A nanobody against a Bacillota helix-turn-helix protein

Our target is a helix-turn-helix domain-containing protein from Bacillota, and the sequence we use may be just one domain of it. The binding site is mostly helical, with a few adjoining loops, and it mixes hydrophobic side chains with charged ones. Our binder is a nanobody, a single antibody domain of 123 residues. All the structures and effects on binding you will meet here are computed by a predictive model, and none is measured.

Here is the target: MINMDIEKEVENVNDVRTCNYNSLAMLSREEVAKLCLCHKDMVSMWIGLGMLQATKTSRGYAISQKELERFQEAYKGQDISNPVHAKEAFINMNKR

And here is the starting nanobody: QVQLVESGGGLAQAGGSLRLSCAASGRTSSIFLSAWFRQPPGKEREFVAAGFWDDGSTYYADSVKGRFTISRDNAKNTVYLQMNSLKPEDTAVYYCAARTRDSTDPYYPFQYWGQGTQVTVSS

Structure prediction before any mutation:
């Protein structure tokens, strides 16, 4: 009788900690493309242009959720879904 | 309408060089952006290099900076990828891609792709 209540409370604690760990998960190019509603080749180009920072691994690129948030905020309101506009946005941000 | 054909792939030794060509035919004067992508065995295709021909600017993936150079010969309607200091990690099928000045495609960054050319780098 008490065992089911104890297991339920333990699972609830684990769920809260799991949610915290999920905020640190790395994203693939495919996941970034889905979240940004764009083609994965465009994500690869954002990385190549230096707009989006990624770690290259033996399996491909890994992008932190923090970096994706920074990227989306830095380019909010701009059409970066095509390479011409993406390049222009990058140049404008780096005028100094 | 544009058609792209890659050539120049093959086998190289580590430390060696190859030059890839991407010959364009059709409405080639409308091309203002060219790129090279590559697909390593069992992996997704990844960006290698881009050239914006309106201002001549070029961009490279970090893994190839200083080793690869993208260029264009307008008279031949051909884009090149000069690959120096080749590494086994450069083994892939290399694709050229192009976008025309009048493209309004909201989803695909490049409208024209070649068939690909195999590059194999042995140690």
């Amino acid at each position: 009788m008490i065992n089911m209540d104890i297991e339920k409370e333990v699972e609830n604690v684990n769920d809260v900690r799991t949610c915290n760990y999920n905020s640190l998960a790395m994203l693939s190019r495919e996941e970034v493309a889905k979240l940004c509603l764009c083609h994965k080749d465009m994500v690869s180009m954002w990385i190549g242009l230096g707009m989006l920072q990624a770690t290259k691994t033996s399996r491909g690129y890994a992008i932190s959720q923090k970096e994706l948030e920074r990227f989306q905020e830095a380019y909010k309101g701009q059409d970066i879904s095509n390479p011409v506009h993406a390049k222009e946005a990058f140049i404008n941000m780096n005028k100094r | 309408q544009v058609q792209l054909v890659e050539s120049g792939g093959g086998l190289a030794q580590a430390g060696g060089s190859l030059r890839l060509s991407c010959a364009a035919s059709g409405r080639t004067s409308s091309i203002f952006l060219s790129a090279w992508f590559r697909q390593p065995p069992g992996k997704e295709r990844e960006f290698v290099a881009a050239g914006f021909w309106d201002d001549g600017s070029t961009y490279y993936a970090d893994s190839v900076k200083g080793r690869f150079t993208i260029s264009r010969d307008n008279a031949k309607n051909t884009v090149y990828l000069q690959m120096n200091s080749l590494k086994p990690e450069d083994t892939a099928v290399y694709y050229c891609a192009a976008r025309t000045r009048d493209s309004t495609d909201p989803y695909y960054p490049f409208q024209y792709w070649g068939q690909g050319t195999q590059v194999t780098v042995s140690s």

We number residues sequentially along each chain, without an antibody numbering scheme. At the start, the nanobody's CDR3 lies against the target's Cys38, His39, Met42, Met45 and Pro83. CDR2 reaches Leu49 and Lys87, CDR1 touches Pro83 and Val84, and the framework meets Arg29, Asp41 and Lys56, among others. Each design makes one substitution in the running best and is compared with it.

1. We begin in CDR3, changing Arg99 to Pro, and predicted affinity increases. Both side chains pack against the target's Pro83, so the difference shows up further along the loop. The binder's Pro106 now rests on the target's Cys38 and makes a backbone hydrogen bond with His39, while Tyr107 picks up Leu37. In exchange, Tyr107 and Tyr108 let go of His39, and Phe52 leaves Pro83. Proline restricts the backbone, and it may hold CDR3 in a shape that suits this surface. We carry Pro99 forward in the new running best.

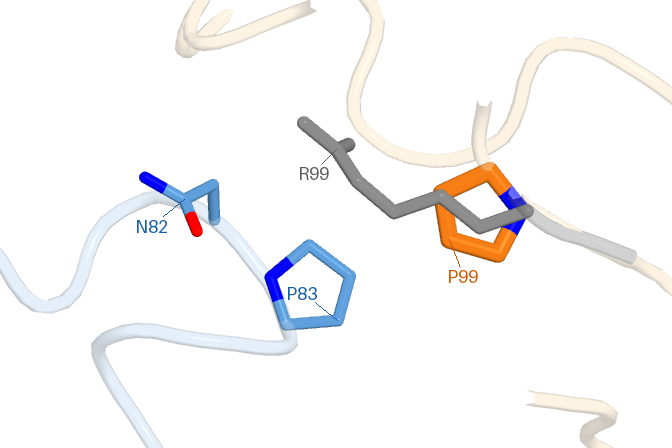
Arg99 to Pro beside the target's Asn82 and Pro83, with the old side chain in gray, the new one in orange and target residues in blue. Here and below, any dashes link polar atoms that lie close in one sampled model; a bond that most other predictions lack is treated as absent in the text.

2. Next comes Ser29 to Phe in CDR1, and the design ranks about level with the running best. Neither residue makes a lasting contact with the target. An aromatic ring offers plenty of surface to bury, but here it apparently has no partner. We keep Ser29.

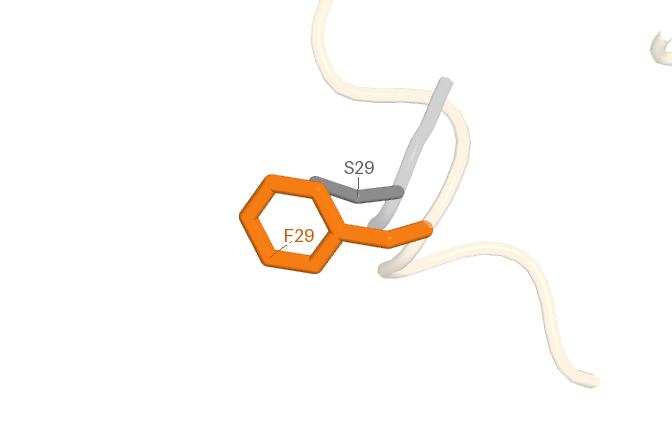
Ser29 to Phe, with no target residue near enough to be drawn.

3. Changing Phe110 to Ser in CDR3 is computed to be strongly unfavorable. The phenylalanine sits against the target's Met45 and Pro83, bridging two hydrophobic side chains far apart in sequence. With serine, the model cannot place the nanobody confidently, so we have no new contacts to read. A small polar residue presumably leaves that patch uncovered.

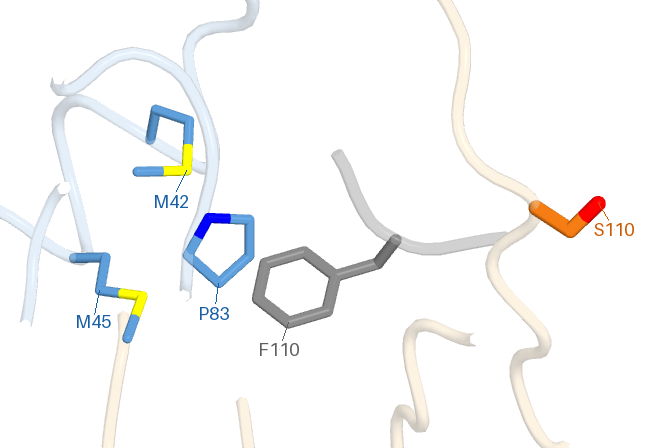
Phe110 to Ser, with the variant laid onto the earlier design's pose next to the target's Met42, Met45 and Pro83.

4. Now take Pro106 to Leu, also in CDR3: predicted affinity decreases sharply. Proline has both the packing on the target's Cys38 and the backbone hydrogen bond with His39, and leucine holds neither. The binder's Pro99 also loses Pro83 and Tyr107 loses Leu37, although Phe52 regains Pro83 and Tyr108 regains His39. Leucine is amply hydrophobic, so what is missing is probably the backbone shape that proline imposes.

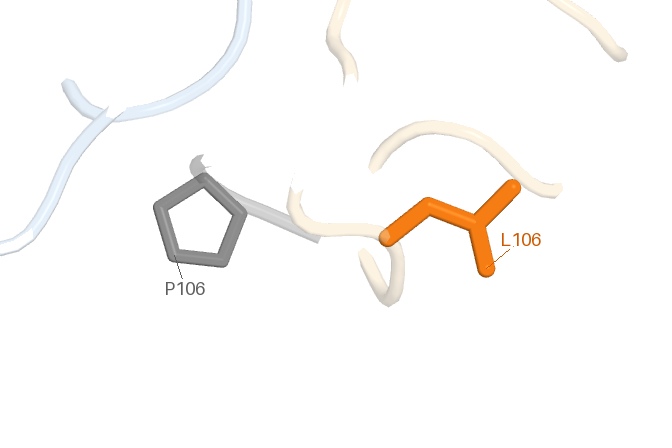
Pro106 to Leu, with the old binder laid onto the new pose and no target residue within drawing range.

5. With Pro99 to Ile, the design ranks far lower. Isoleucine still packs on the target's Pro83, but the nanobody shifts its pose. The binder's Phe32 gains Pro83 and Lys87, and Tyr107 forms a backbone hydrogen bond with His39, while Leu33 comes off Pro83, Phe47 off Gly48 and Tyr59 off Leu49. Notice that arginine, proline and isoleucine all touch Pro83. That contact cannot be what separates them, which points again to loop geometry.

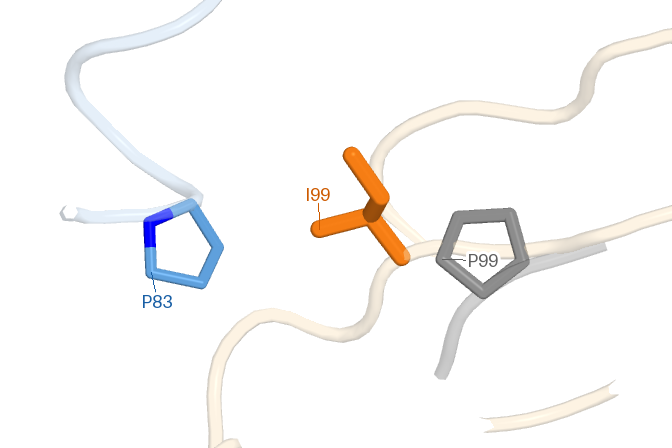
Pro99 to Ile, shown with the target's Pro83.

6. Back in the later part of CDR3, we change Phe110 to Lys, and predicted affinity decreases steeply. As with serine, no reliable pose emerges. Lysine has a long aliphatic stem, but it ends in a charge and has no flat face, so it is probably a poor replacement for a ring lying on the target's Met45 and Pro83.

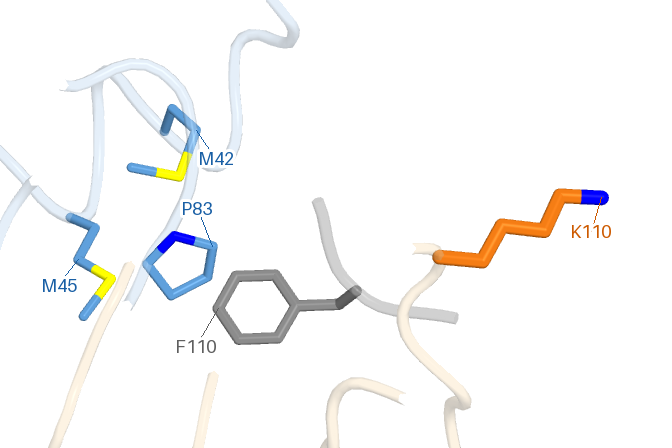
Phe110 to Lys, with the variant placed on the earlier design's pose by the target's Met42, Met45 and Pro83.

7. In CDR1, Phe32 to Asp is computed to be favorable. The phenylalanine packs on the target's Val84, whereas the aspartate has no persistent contact, and elsewhere the binder's Phe52 gains Leu49. These contacts do not fully explain the result. Removing the ring may let CDR2 settle better, or a negative charge may suit the neighborhood of the target's Lys87, but both are conjectures. This becomes the running best, carrying Asp32 and Pro99.

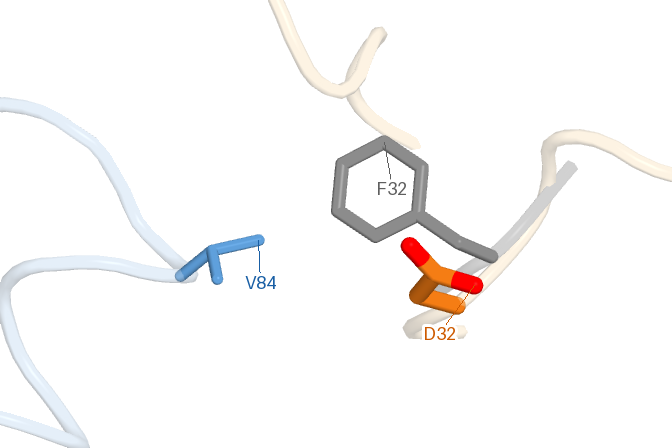
Phe32 to Asp, shown with the target's Val84.

8. We move to CDR2 for Ser57 to Trp, which ranks lower. Serine hydrogen-bonds to the target's Lys87, and tryptophan packs on Ile91 instead. Around it, the binder's Phe52 trades Met45 and Leu49 for Phe90, and Tyr59 loses Lys87. Phe47 gains Leu49 and Arg45 gains a backbone hydrogen bond to Ser44, but the bulky ring seems to disturb more useful packing than it creates.

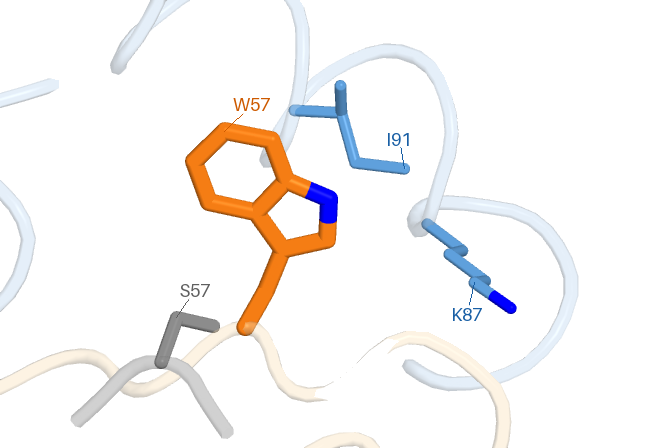
Ser57 to Trp, shown with the target's Lys87 and Ile91.

9. Predicted affinity decreases greatly when we change Tyr59 to Lys in CDR2. Tyrosine lies against the target's Leu49 and Lys87, and lysine keeps only Leu49. In the framework, the binder's Glu44 also stops packing on the target's Lys40. One plausible reading is that a positive charge is unwelcome so close to Lys87.

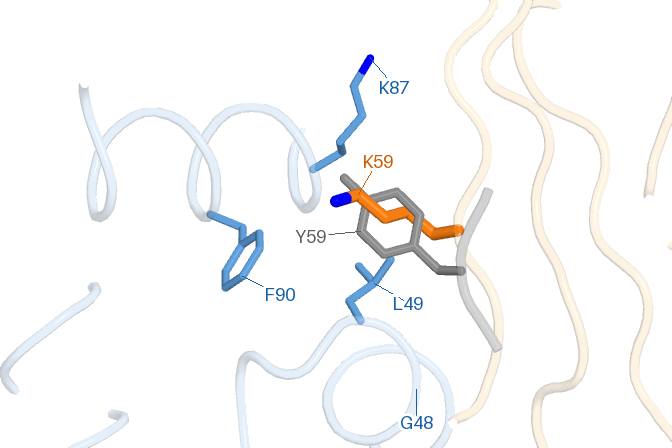
Tyr59 to Lys among the target's Gly48, Leu49, Lys87 and Phe90.

10. The substitution Tyr107 to Ile, in CDR3, is computed to be unfavorable. Tyrosine covers the target's Leu37 and Cys38, while isoleucine merely grazes His39. The binder's Tyr108 gains His39, but Pro99 loses Pro83, Phe52 loses Leu49, and Ser103 gives up a backbone hydrogen bond to Asn82. The shorter, branched side chain may lack the reach to anchor this part of the loop.

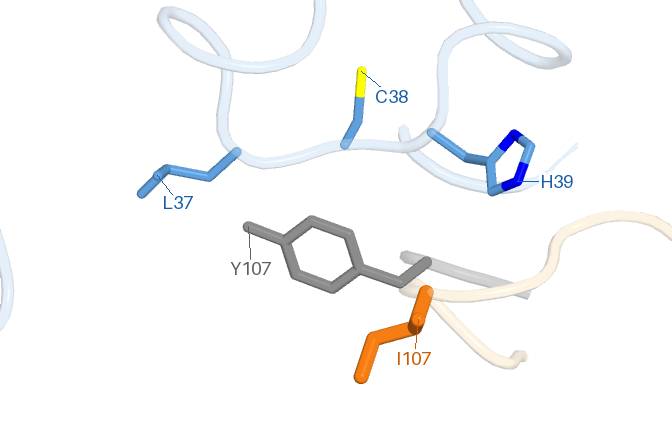
Tyr107 to Ile beside the target's Leu37, Cys38 and His39.

11. Now we change Phe110 to Trp, and the design ranks much lower. Tryptophan meets the same target residues, Met45 and Pro83, and the only contact lost is that of the binder's Phe52 with Leu49. That seems too little to account for so large a drop. Taken with serine and lysine, it suggests a space that fits phenylalanine closely, with no room for a larger ring.

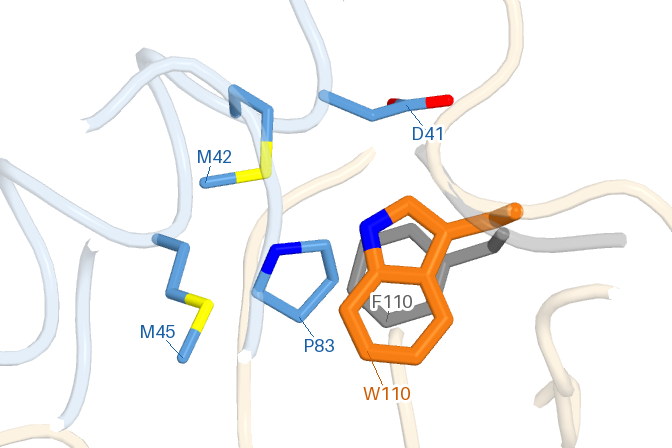
Phe110 to Trp among the target's Asp41, Met42, Met45 and Pro83.

12. For Tyr59 to Ala, predicted affinity is essentially unchanged. Alanine gives up the target's Leu49 and Lys87 and touches Asn94, and the framework readjusts. The binder's Phe37 gains Met45, Glu44 moves its packing from Lys40 to Arg29, and Arg45 makes a backbone hydrogen bond to Ser44, which Phe47 leaves. The binder's Arg38 also moves away from the like-charged Lys56. So the ring is dispensable, perhaps thanks to these adjustments, and the earlier penalty more likely comes from adding lysine than from losing tyrosine. The running best retains Tyr59.

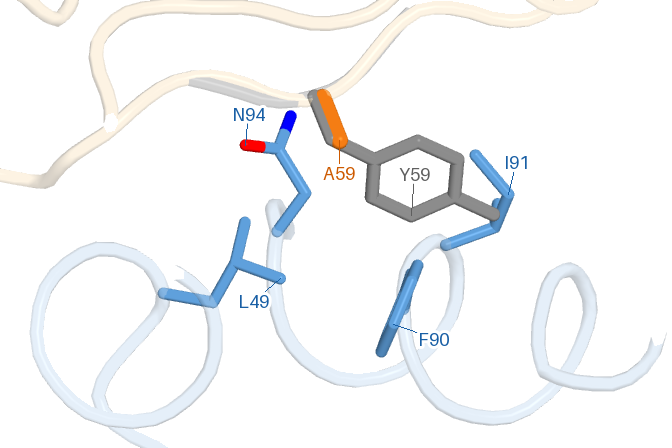
Tyr59 to Ala, with the old binder laid onto the new pose near the target's Leu49, Phe90, Ile91 and Asn94.

13. Changing Pro99 to Gln is computed to be highly unfavorable. Where proline packs on the target's Pro83, glutamine only brushes Asn82, Pro83 and Val84. The binder's Pro106 loses both Cys38 and its hydrogen bond with His39, and Ser103 loses its bond to Asn82. New contacts from Phe52 to Pro83 and Val84, and from Tyr107 to His39, do not compensate. Once more, position 99 appears to govern how the rest of CDR3 lands.

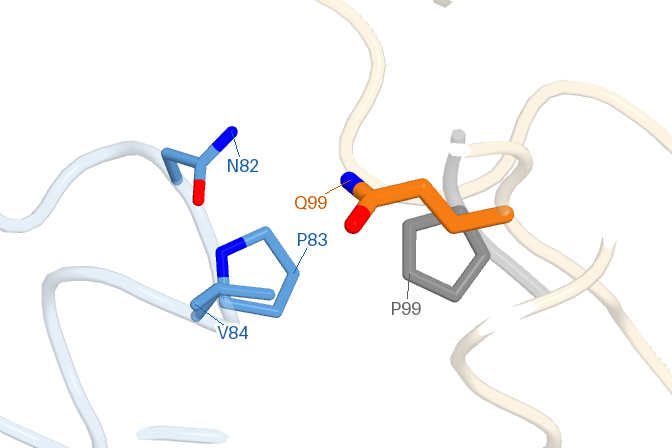
Pro99 to Gln beside the target's Asn82, Pro83 and Val84.

14. In CDR2, Asp55 to Trp ranks far below the running best. Aspartate forms a salt bridge with the target's Lys87, and tryptophan replaces it with packing on Lys87, Glu88 and Ile91. The new residue touches more of the target, yet that surface seems no substitute for a charge partner to the lysine.

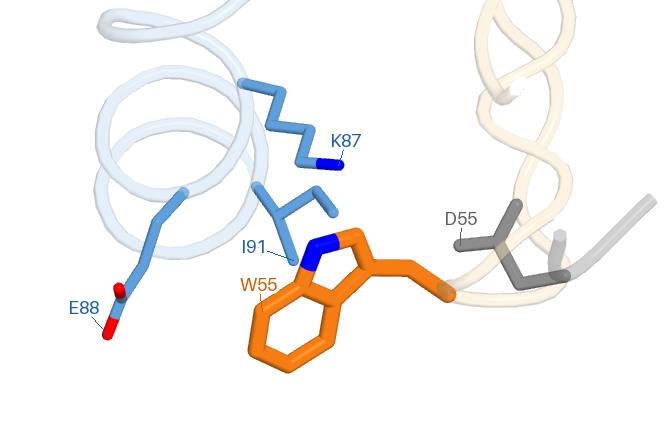
Asp55 to Trp beside the target's Lys87, Glu88 and Ile91.

15. Nearby, Phe52 to Tyr is computed to be roughly neutral. Both rings pack on the target's Met45 and Lys87. Tyrosine exchanges Leu49 for Val84 and adds a hydrogen bond to the backbone of Pro83. The gain may simply balance the lost packing and the cost of taking a hydroxyl out of water. Phe52 stays.

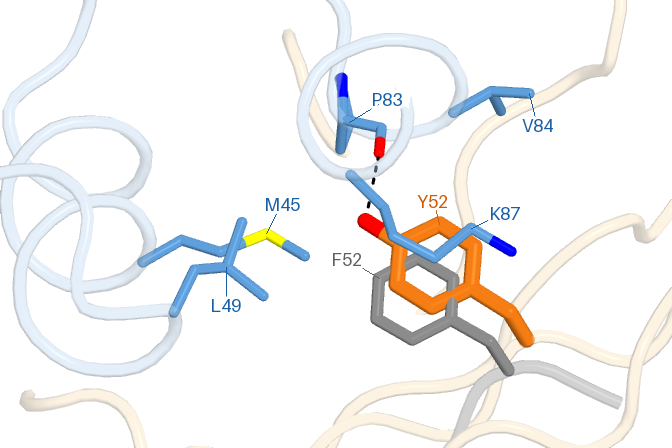
Phe52 to Tyr among the target's Met45, Leu49, Pro83, Val84 and Lys87.

16. With Asp55 to Gly, predicted affinity decreases. The salt bridge to the target's Lys87 disappears and glycine holds no contact of its own, though the binder's Pro99 picks up Val84. A very large and a very small replacement both fall short, which suggests that the carboxylate itself matters. Tryptophan's bulk may explain its heavier penalty.

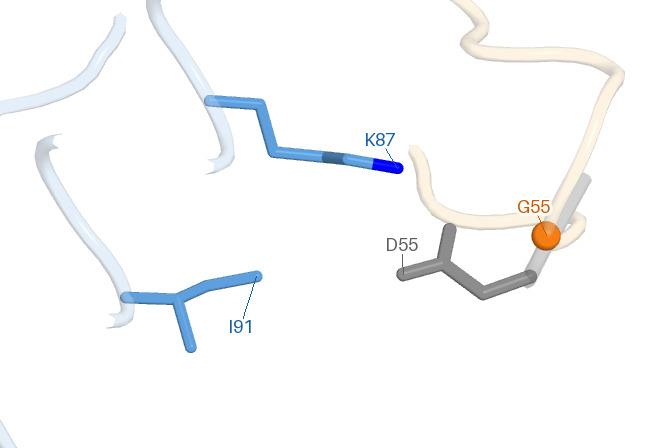
Asp55 to Gly, shown with the target's Lys87 and Ile91.

17. In CDR3, Asp105 to Asn leaves the ranking much as it is. Neither side chain engages the target consistently. Unlike Asp55, this aspartate has no partner across the interface, which is presumably why its charge matters so little. We keep Asp105.

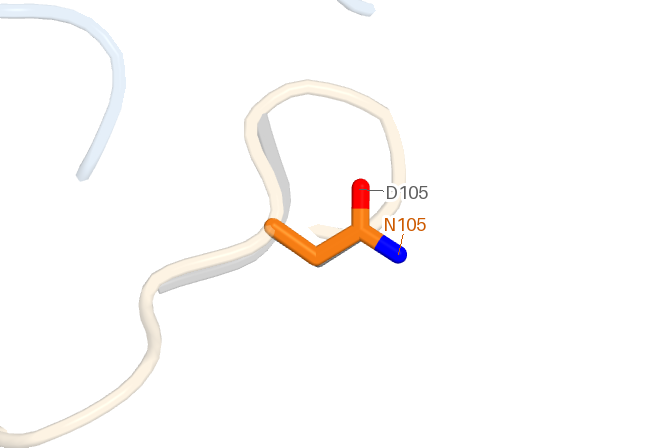
Asp105 to Asn, with no target residue close enough to appear.

18. When we change Ser57 to Ala, predicted affinity holds about steady. The hydrogen bond to the target's Lys87 goes, and alanine makes only a glancing contact there. That bond therefore seems to contribute little, and the penalty for tryptophan is more readily put down to size. Ser57 remains in place.

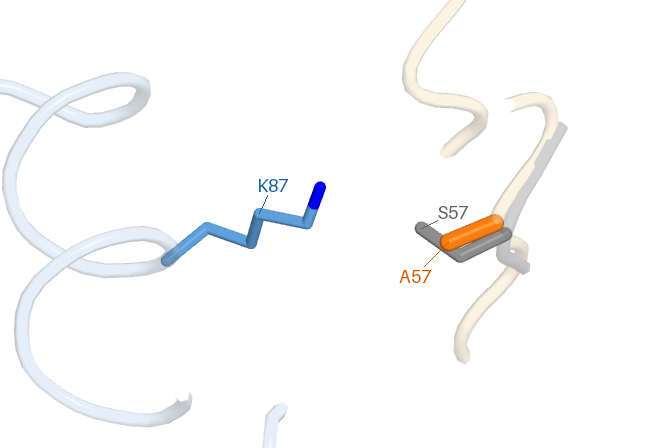
Ser57 to Ala, shown with the target's Lys87.

19. The design with Tyr107 to Phe ranks about the same as the running best. Phenylalanine packs on the target's Leu37 and Cys38, just as tyrosine does. Set beside the isoleucine result, this suggests that the ring does the work and the hydroxyl is optional. We stay with Tyr107.

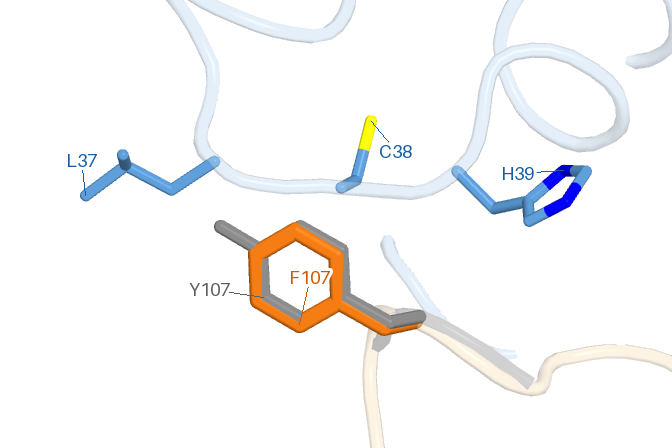
Tyr107 to Phe beside the target's Leu37, Cys38 and His39.

The best design overall is design 7, which combines Arg99 to Pro with Phe32 to Asp. It ranks far higher than the starting nanobody, and its interface is predicted with confidence.

Here is its sequence: QVQLVESGGGLAQAGGSLRLSCAASGRTSSIDLSAWFRQPPGKEREFVAAGFWDDGSTYYADSVKGRFTISRDNAKNTVYLQMNSLKPEDTAVYYCAAPTRDSTDPYYPFQYWGQGTQVTVSS

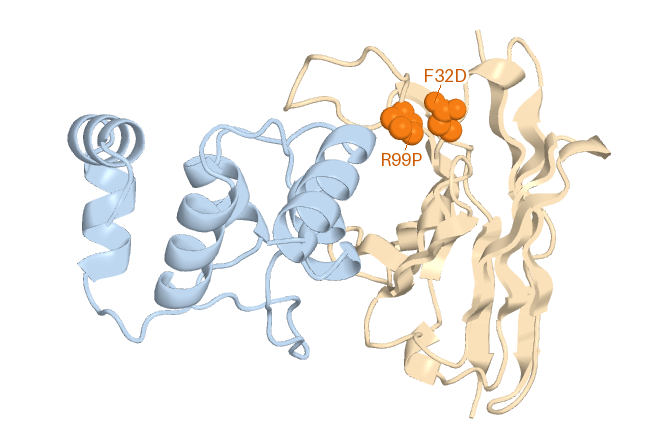
The final complex, with the target in pale blue, the binder in pale orange and the side chains that differ from the start as orange spheres.

So what does this target want from a binder? The predictions favor phenylalanine at binder position 110, lying on the target's Met45 and Pro83. They favor prolines at 99 and 106, probably to shape CDR3 against the target's Cys38, His39 and Pro83, and an aromatic ring at 107 to cover Leu37 and Cys38.

Around the target's Lys87, they favor aspartate at binder position 55 and a small residue at 57, and they accept phenylalanine or tyrosine at 52 and tyrosine or alanine at 59. Aspartate is preferred to phenylalanine at 32, for reasons that remain uncertain. The binder's Asp54 also pairs with Lys87, and its framework residues Glu44, Arg45 and Glu46 form salt bridges with the target, but none of these is tested by substitution.

As for what to avoid, the predictions go against replacing either proline, putting lysine at 59, or introducing tryptophan at 55, 57 or 110. The substitutions at 29 and 105, which make no lasting contact, change little. On this surface, the model favors a well-shaped loop and matched charges over larger side chains.